User: The target is Orphan protein, with this sequence: MKKTFALTHPKKAVPRIVESVKSEVKKYIKRERNKQLPSGVDFWDFDCKFGHTEQEAKVIHLKEINKCIDEAEKLELTSFYLEILVKDGIRTKKPLDGLFEDE

The starting minibinder has this sequence: SIDAVANAGFDLALALFKLADDDDEEMDQMVLQMEDEFFQQLEKIDAEAKGISPKELEKKLKELLKQHQEKSEKMLKLILERKAAKANQ

The predicted pose of the binder on its target:
């Protein structure tokens, strides 16, 4: 997901928009996590960026998304940019998964 | 008032969106479409507001909210049916 979220609407209050944006993001993450895993992938992980604009976006942890949205509301921004890119998750080696020592 | 109807329509749609299964994307799109239709009609009524009486405006707003509530009840039934079907898997 690479999306600029509007925080203003002619008929929707800003706190209500914030609540709906958080719900949309939560559902997106859950759907991506539940997708079928290809061979060699242990789980779906995420690279996240947040900024007032795409150009100013900085890397954040997935757990910080709601805090960043709350901050955008507090700063009275009319919009913000959120990037959530799925990536292959690889767990640390276990006895059963220790196939290659040079990985 | 227009603002009170806007808030009621939003609150109904958000409650349904939160109630739908997190992985049921089709249901989410149906709820969002219902919300979009509500706000499109509300904006049309708002644009007409200065050309009609306050009583006629209130009638149009009540009719819009009633239609939205009826759609919301149908959505609620469908959401609960899909959740029940998933729980039986």
């Amino acid at each position: 997901m690479k999306k600029t979220f509007a925080l203003t609407h002619p008929k929707k209050a800003v706190p209500r928009i914030v609540e709906s944006v958080k719900s949309e993001v939560k559902k997106y993450i859950k759907r991506e996590r539940n997708k079928q895993l290809p061979s060699g992938v242990d789980f779906w992980d995420f690279d996240c960026k947040f900024g007032h604009t795409e150009q100013e976006a900085k890397v954040i942890h997935l757990k910080e998304i709601n805090k960043c949205i709350d901050e955008a509301e507090k700063l009275e921004l009319t919009s913000f940019y959120l990037e959530i890119l799925v990536k292959d998750g690889i767990r640390t080696k276990k006895p059963l998964d220790g196939l290659f020592e040079d990985e | 008032s227009i603002d009170a109807v806007a808030n009621a329509g939003f609150d109904l749609a958000l409650a349904l969106f939160k109630l739908a299964d997190d992985d049921d994307e089709e249901m989410d799109q149906m709820v969002l479409q219902m919300e979009d239709e509500f706000f499109q009609q509300l904006e049309k009524i708002d644009a007409e507001a200065k050309g009609i009486s306050p009583k006629e405006l209130e009638k149009k707003l009540k009719e819009l909210l009633k239609q939205h509530q009826e759609k919301s009840e149908k959505m609620l039934k469908l959401i609960l049916e899909r959740k029940a079907a998933k729980a039986n898997q």

Expert: All the structures and effects here are computed rather than measured, and come from assessing the interface in predicted complexes.

User: Does binding to the target get worse or better with the binder mutation K18→N?

Expert: Worse, the prediction says. K18, in the binder's first helix, lies against target E19 and forms a salt bridge with it. The shorter, neutral asparagine hydrogen bonds to target S23 instead. Contacts appear elsewhere, but the first helix also loses some packing against target R16 and S20, and the trade seems a poor one. The starting design remains the baseline.

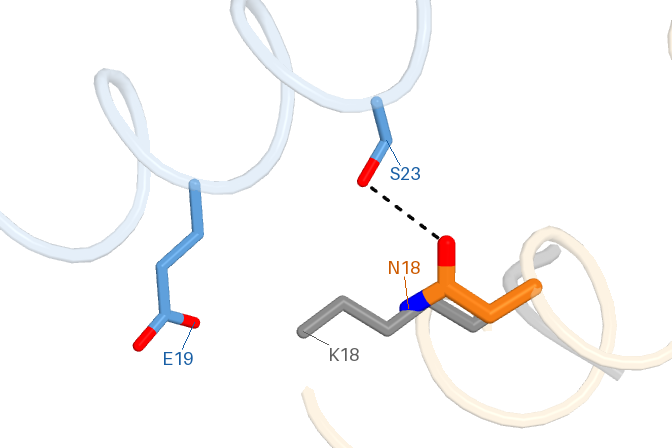
K18→N near target E19 and S23, with the old side chain in gray, the new one in orange and target residues in blue. The close-ups each come from a single predicted structure, whose polar contacts are dashed; some don't hold up in repeat predictions, and the text doesn't count them.

User: Relative to the baseline, is the mutant with A20→F and E43→Q a tighter or a looser binder?

Expert: Looser, as modelled. In the binder's loop, A20 only grazes target K27, while F20 makes a backbone hydrogen bond to it. In the second helix, position 43 goes from brushing target H9 to resting on P10. Binder F39 gains target H9, and binder L14 loses target S20. These contacts don't clearly explain the decline, and neither mutation is kept.

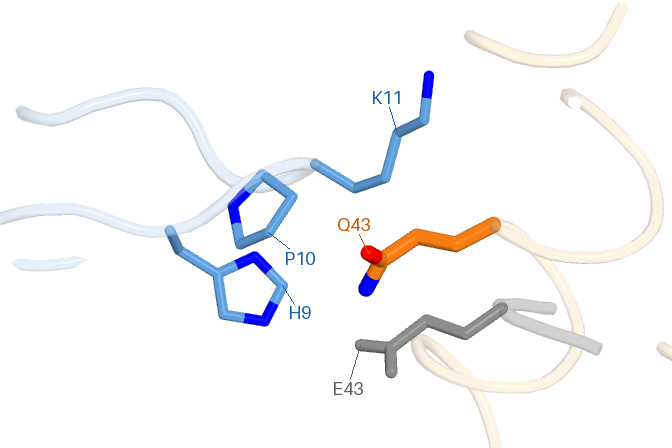
E43→Q beside target H9, P10 and K11.

User: Imagine a binder that differs from the baseline only by F17→P. How would its affinity compare?

Expert: Its predicted affinity is far lower. F17, in the first helix, lies across target S23, E24 and K27, with a backbone hydrogen bond to K27. With proline, the binder has no reliable placement on the target. Proline removes the aromatic ring and lacks the backbone NH that a helix needs, so both packing and helix shape may suffer. F17 stays.

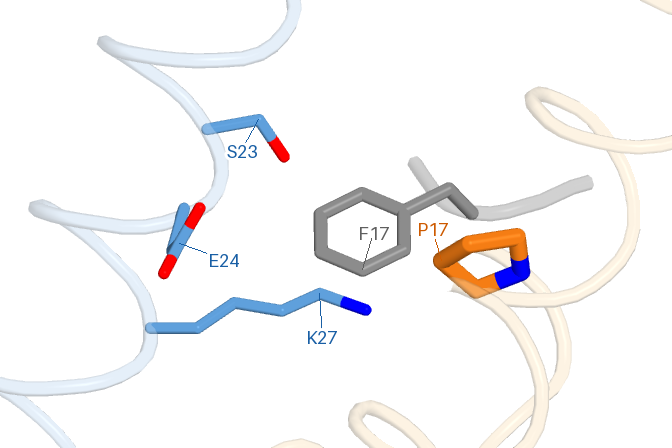
F17→P with target S23, E24 and K27.

User: Does F17→K hurt binding?

Expert: Yes, it is predicted to hurt badly, and it is dropped. Again no dependable bound arrangement emerges. Lysine suits helices, so helix breaking is unlikely to explain both results. The shared loss is the phenyl ring against the target's helix, and a positive charge near target K27 may add repulsion.

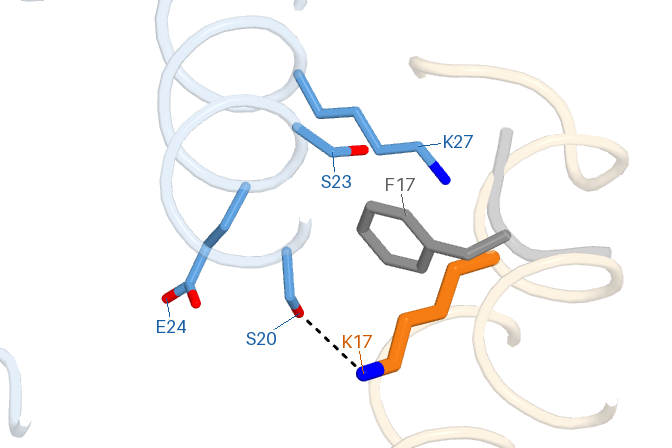
F17→K with target S20, S23, E24 and K27.

User: Is D21→E an upgrade over the baseline?

Expert: No, for computed binding it's a sideways move. This binder loop residue only skims target K27 with either side chain. Binder F39 picks up target H9, but lengthening a peripheral acid by one carbon appears to matter little. The baseline keeps D21.

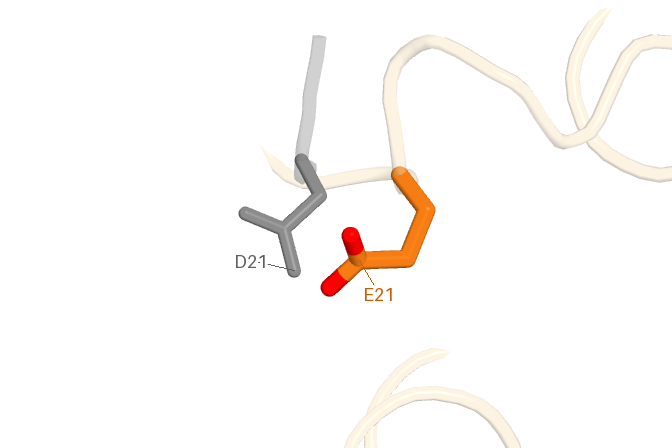
D21→E, with no target residue near enough to be drawn.

User: Do A20→I and F39→Y together reduce affinity?

Expert: Yes, predicted affinity drops sharply. Binder A20 is marginal to the interface, whereas F39, in the second helix, sits against target K11 and K12. The mutant can't be placed with confidence. Tyrosine's hydroxyl might fit poorly there, or branched isoleucine might strain the loop, but the two effects can't be separated. Both mutations are discarded.

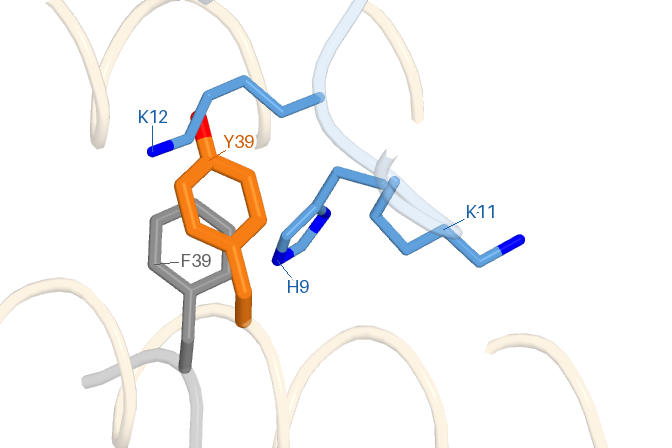
F39→Y beside target H9, K11 and K12.

User: Does binding get worse or better with F39→I and L42→D?

Expert: Worse, by the prediction, so the baseline stands. Binder F39 and L42, both in the second helix, lean on target K11, and F39 also meets K12. The mutant's contacts are too uncertain to read. Aspartate might seem a natural partner for lysine, but lysine also has a long hydrocarbon stem, which the original pair may cover better.

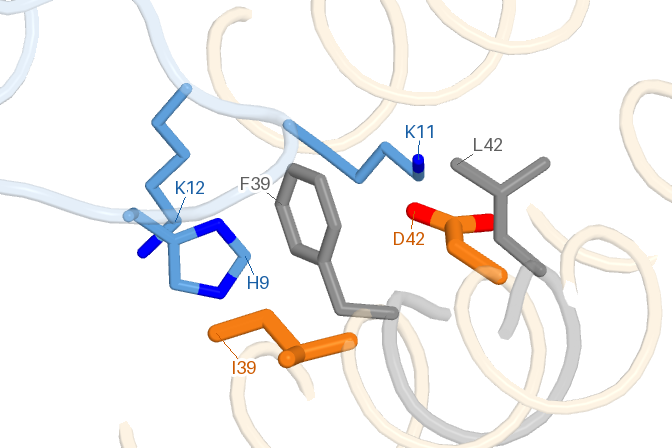
F39→I and L42→D near target H9, K11 and K12.

User: Is the mutant with F17→M and E43→V tighter or looser than the baseline?

Expert: It is expected to be looser, and its position on the target is unresolved. Methionine is hydrophobic but lacks the flat face that binder F17 offers target S23, E24 and K27. Binder E43 hardly reaches target H9, though valine could unsettle the second helix. Either mutation may contribute, and neither is carried forward.

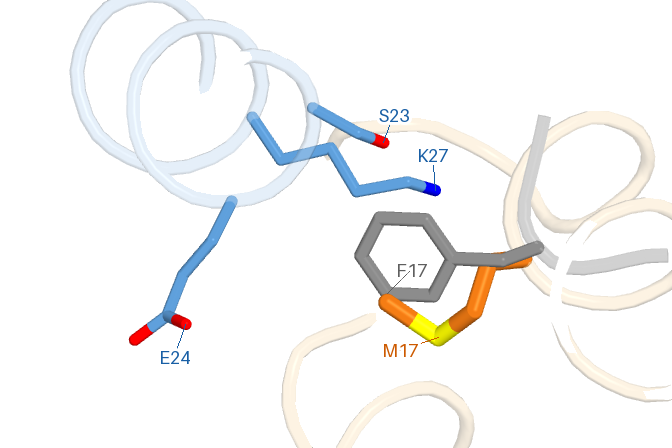
F17→M with target S23, E24 and K27.

User: Suppose the only changes are A20→S and D22→L. How would affinity compare?

Expert: Predicted affinity is lower than the baseline's. Both sit in the binder's loop, where A20 makes little contact, but D22 touches target K27 and K30 and forms a salt bridge with K30. No trustworthy complex emerges for the mutant. Leucine can't pair with that charge, a plausible cost, although serine may share the blame. The loop stays as it is.

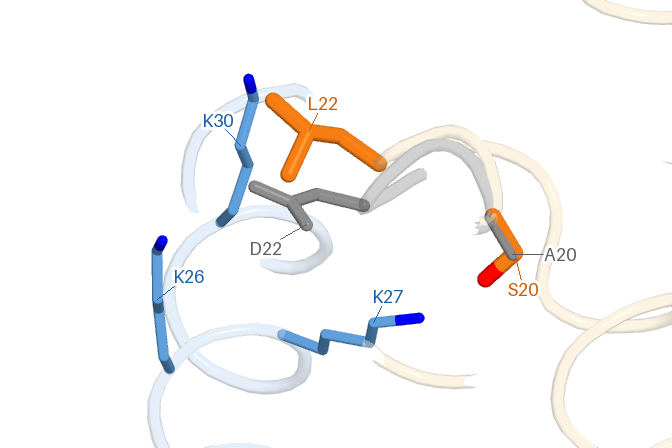
D22→L and A20→S, laid onto the earlier design's pose, near target K26, K27 and K30.

User: Does F10→L hurt binding?

Expert: No, modelled binding is essentially unchanged. F10, in the first helix, contacts target K12, R16 and S20, and leucine retains the first two. Binder D11 gains packing against target R16, while binder K18 loses its packing against target E19. A smaller hydrophobic residue seems adequate here, but the baseline keeps F10.

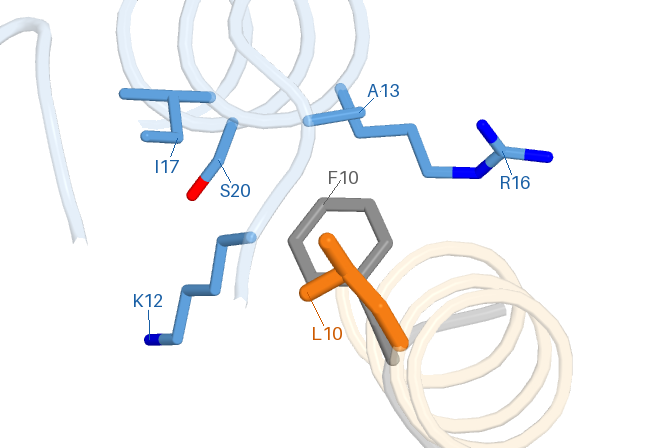
F10→L among target residues including K12, R16 and S20.

User: Is L14→F with D23→E an upgrade?

Expert: Yes, it's a predicted upgrade. In the first helix, F14 keeps leucine's contacts with target E19 and S20 and extends to S23. In the loop, D23 scarcely reaches target R31 and N34, whereas the longer E23 hydrogen bonds to N34. Binder F39 also gains target H9, though binder K18 loses its packing and salt bridge with target E19. Extra reach at either mutated position may outweigh that loss. This mutant becomes the baseline.

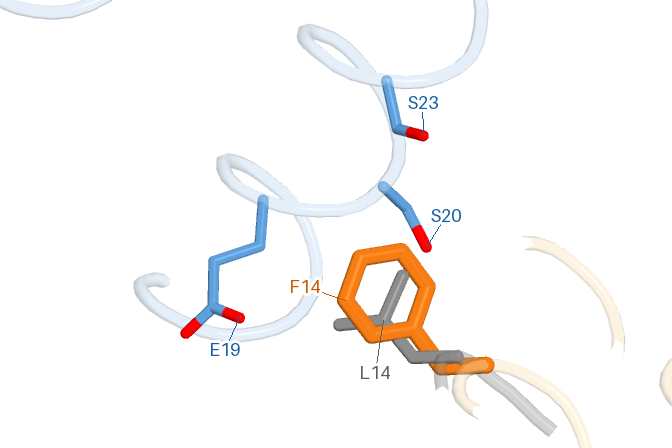
L14→F with target E19, S20 and S23.

User: Does E43→M reduce affinity?

Expert: No, computed affinity increases. Binder E43 makes only glancing contact with target H9 and P10, while methionine settles against P10. A flexible, nonpolar side chain probably suits the proline ring better than a carboxylate does. M43 joins the baseline.

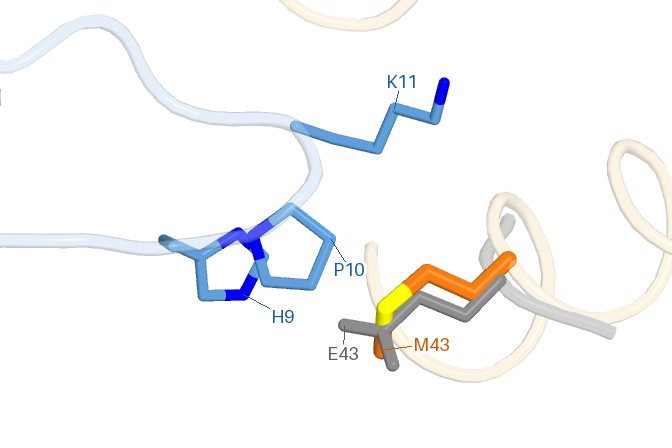
E43→M beside target H9, P10 and K11.

User: Does binding get worse or better with E25→R and F39→W?

Expert: Far worse, in the prediction. E25, in the second helix, rests against target R31, so arginine brings two positive charges together. Binder W39 touches target H9, K11 and K12, just as F39 does. Despite some new packing elsewhere, binder I2 loses target K11 and binder N7 loses target R16. Repulsion, added bulk or both could be responsible, and neither mutation is kept.

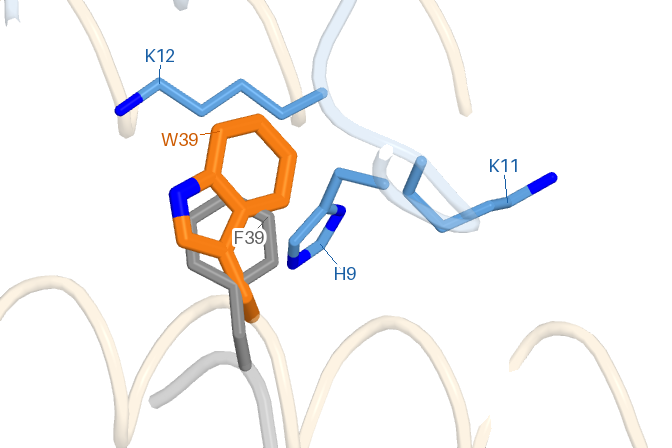
F39→W beside target H9, K11 and K12.

User: Is the mutant with F17→W and E25→D tighter or looser?

Expert: Much looser, as modelled, so the baseline holds. The local contacts don't explain it: binder W17 keeps those of F17, and binder D25 forms a salt bridge with target R31, where E25 only packs. Farther away, binder I2 and N7 let go of target K11 and R16, while binder D3 and F10 engage target K11. The first helix may be shifting unfavorably.

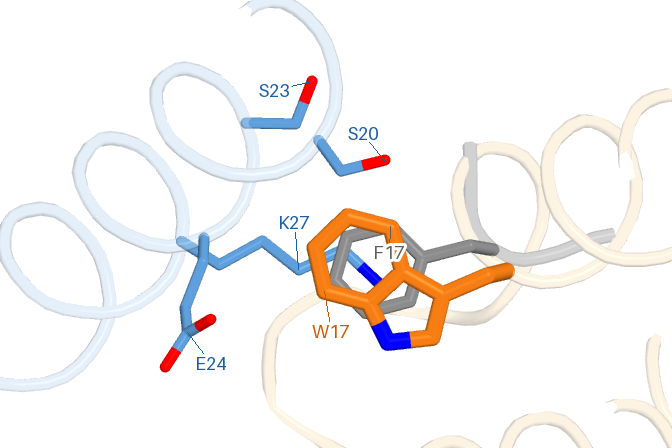
F17→W with target S20, S23, E24 and K27.

User: Imagine the baseline with just F14→L and D46→E. How would its affinity compare?

Expert: It is predicted to be lower. Binder L14 keeps target E19 but gives up S20 and S23. In the second helix, E46 preserves the salt bridge that D46 makes to target K11, but not the packing. Salt bridges from binder D3 and K18 to target K11 and E19 apparently don't make up for the poorer fit. F14 and D46 stay.

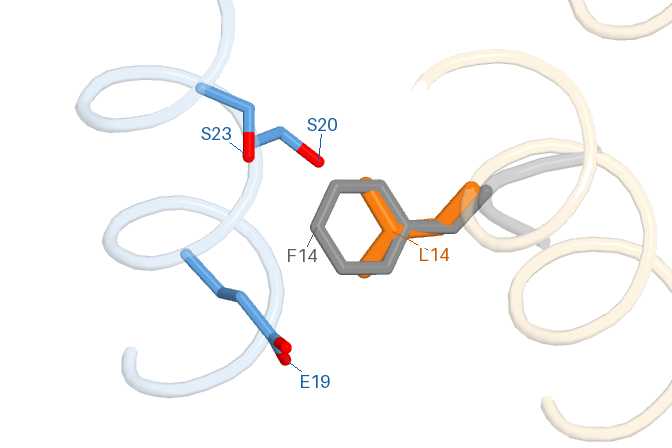
F14→L with target E19, S20 and S23.

User: Do D28→V and D46→P hurt binding?

Expert: Yes, the predicted damage is large. In the second helix, V28 still touches target K27 but loses the salt bridges to K27 and R31. Binder P46 loses both the salt bridge and the packing with target K11, and may distort its helix. Binder I2 and N7 also lose their contacts. Removing two acids that face basic residues is a likely cause, and both mutations are dropped.

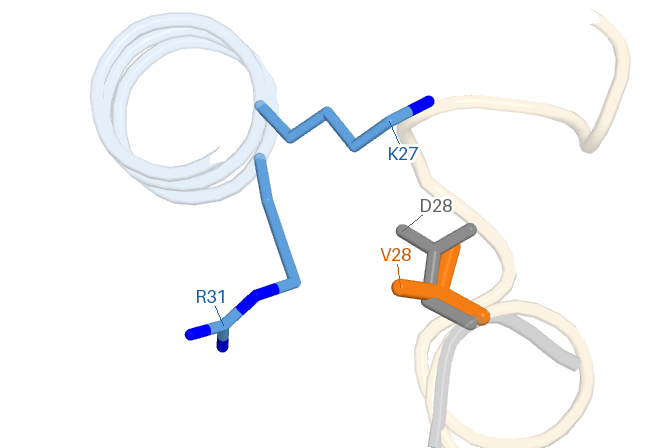
D28→V near target K27 and R31.

User: Is L32→K with K44→Q an upgrade?

Expert: Yes, it's an upgrade in computed binding. Both positions are in the second helix, and neither makes lasting contact with the target before or after. Binder F10 regains target S20, so the effect may be indirect, but the contacts offer no clear explanation. Both mutations enter the baseline.

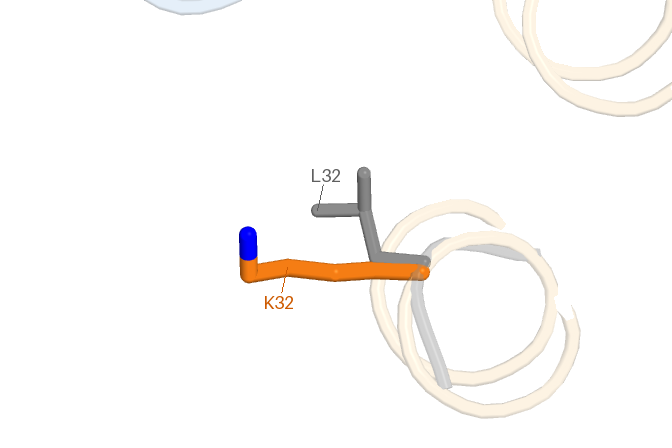
L32→K, with no target residue close enough to be shown.

User: Does F10→D reduce affinity?

Expert: Yes, predicted affinity decreases. Binder F10 lies against target R16 and S20. Aspartate keeps R16 and adds a salt bridge to it, but loses S20. Binder N7 loses its hydrogen bond and packing with target R16, and binder F14 trades target S23 for R16. Since binder D11 already pairs with that arginine, another acid may be worth less than hydrophobic cover. F10 stays.

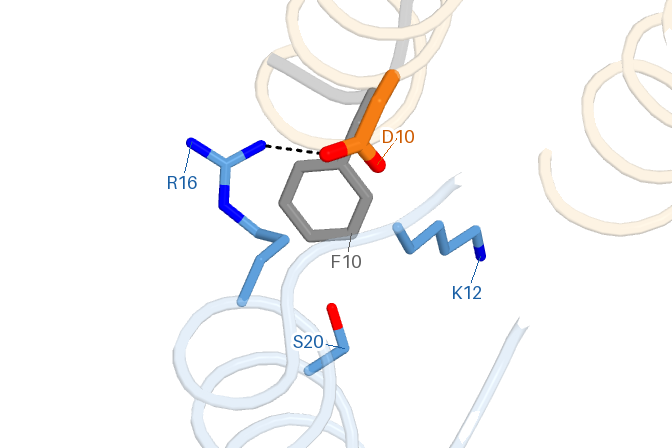
F10→D with target K12, R16 and S20.

User: Which design is best overall?

Expert: The one carrying L14→F, D23→E, L32→K, E43→M and K44→Q. It is predicted to bind far better than the starting design, with a confidently modelled interface.

Its sequence is: SIDAVANAGFDLAFALFKLADDEDEEMDQMVKQMEDEFFQQLMQIDAEAKGISPKELEKKLKELLKQHQEKSEKMLKLILERKAAKANQ

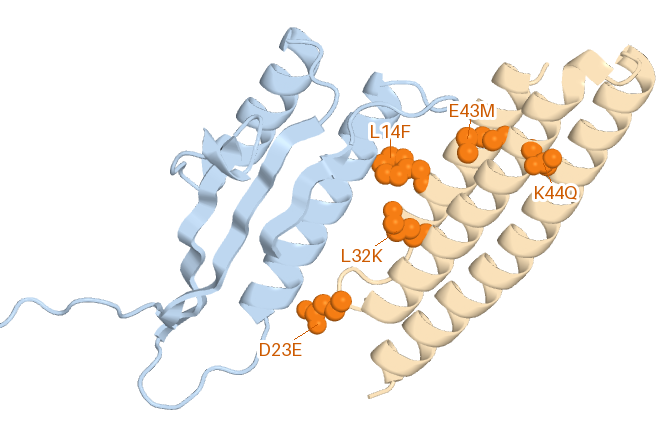
The whole final complex, with the target in pale blue, the binder in pale orange and side chains that differ from the start as orange spheres.

User: What does this target want from a binder?

Expert: The predictions favor a hydrophobic stripe at binder positions 10, 14 and 17, lying along the target's helix from R16 to K27. Position 10 accepts phenylalanine or leucine. Designs with phenylalanine fare best at 14 and 17, although 14 never changes alone. Against the target's H9 to K12 loop, they favor nonpolar binder residues F39, L42 and M43, with methionine's benefit seen in isolation.

Around that packing, they favor acids facing the target's basic residues: binder D11 with target R16, D22 with K30, D28 with K27 and R31, E35 with K12, and D46 with K11. Binder N7 and E23 add hydrogen bonds to target R16 and N34.

They disfavor proline or lysine at binder position 17, aspartate at 10 and asparagine at 18. Paired mutations also suggest avoiding tryptophan at 17 or 39, a positive charge beside target R31, and removal of the bridging acids. A new salt bridge is no guarantee of better predicted binding, especially when it costs existing packing.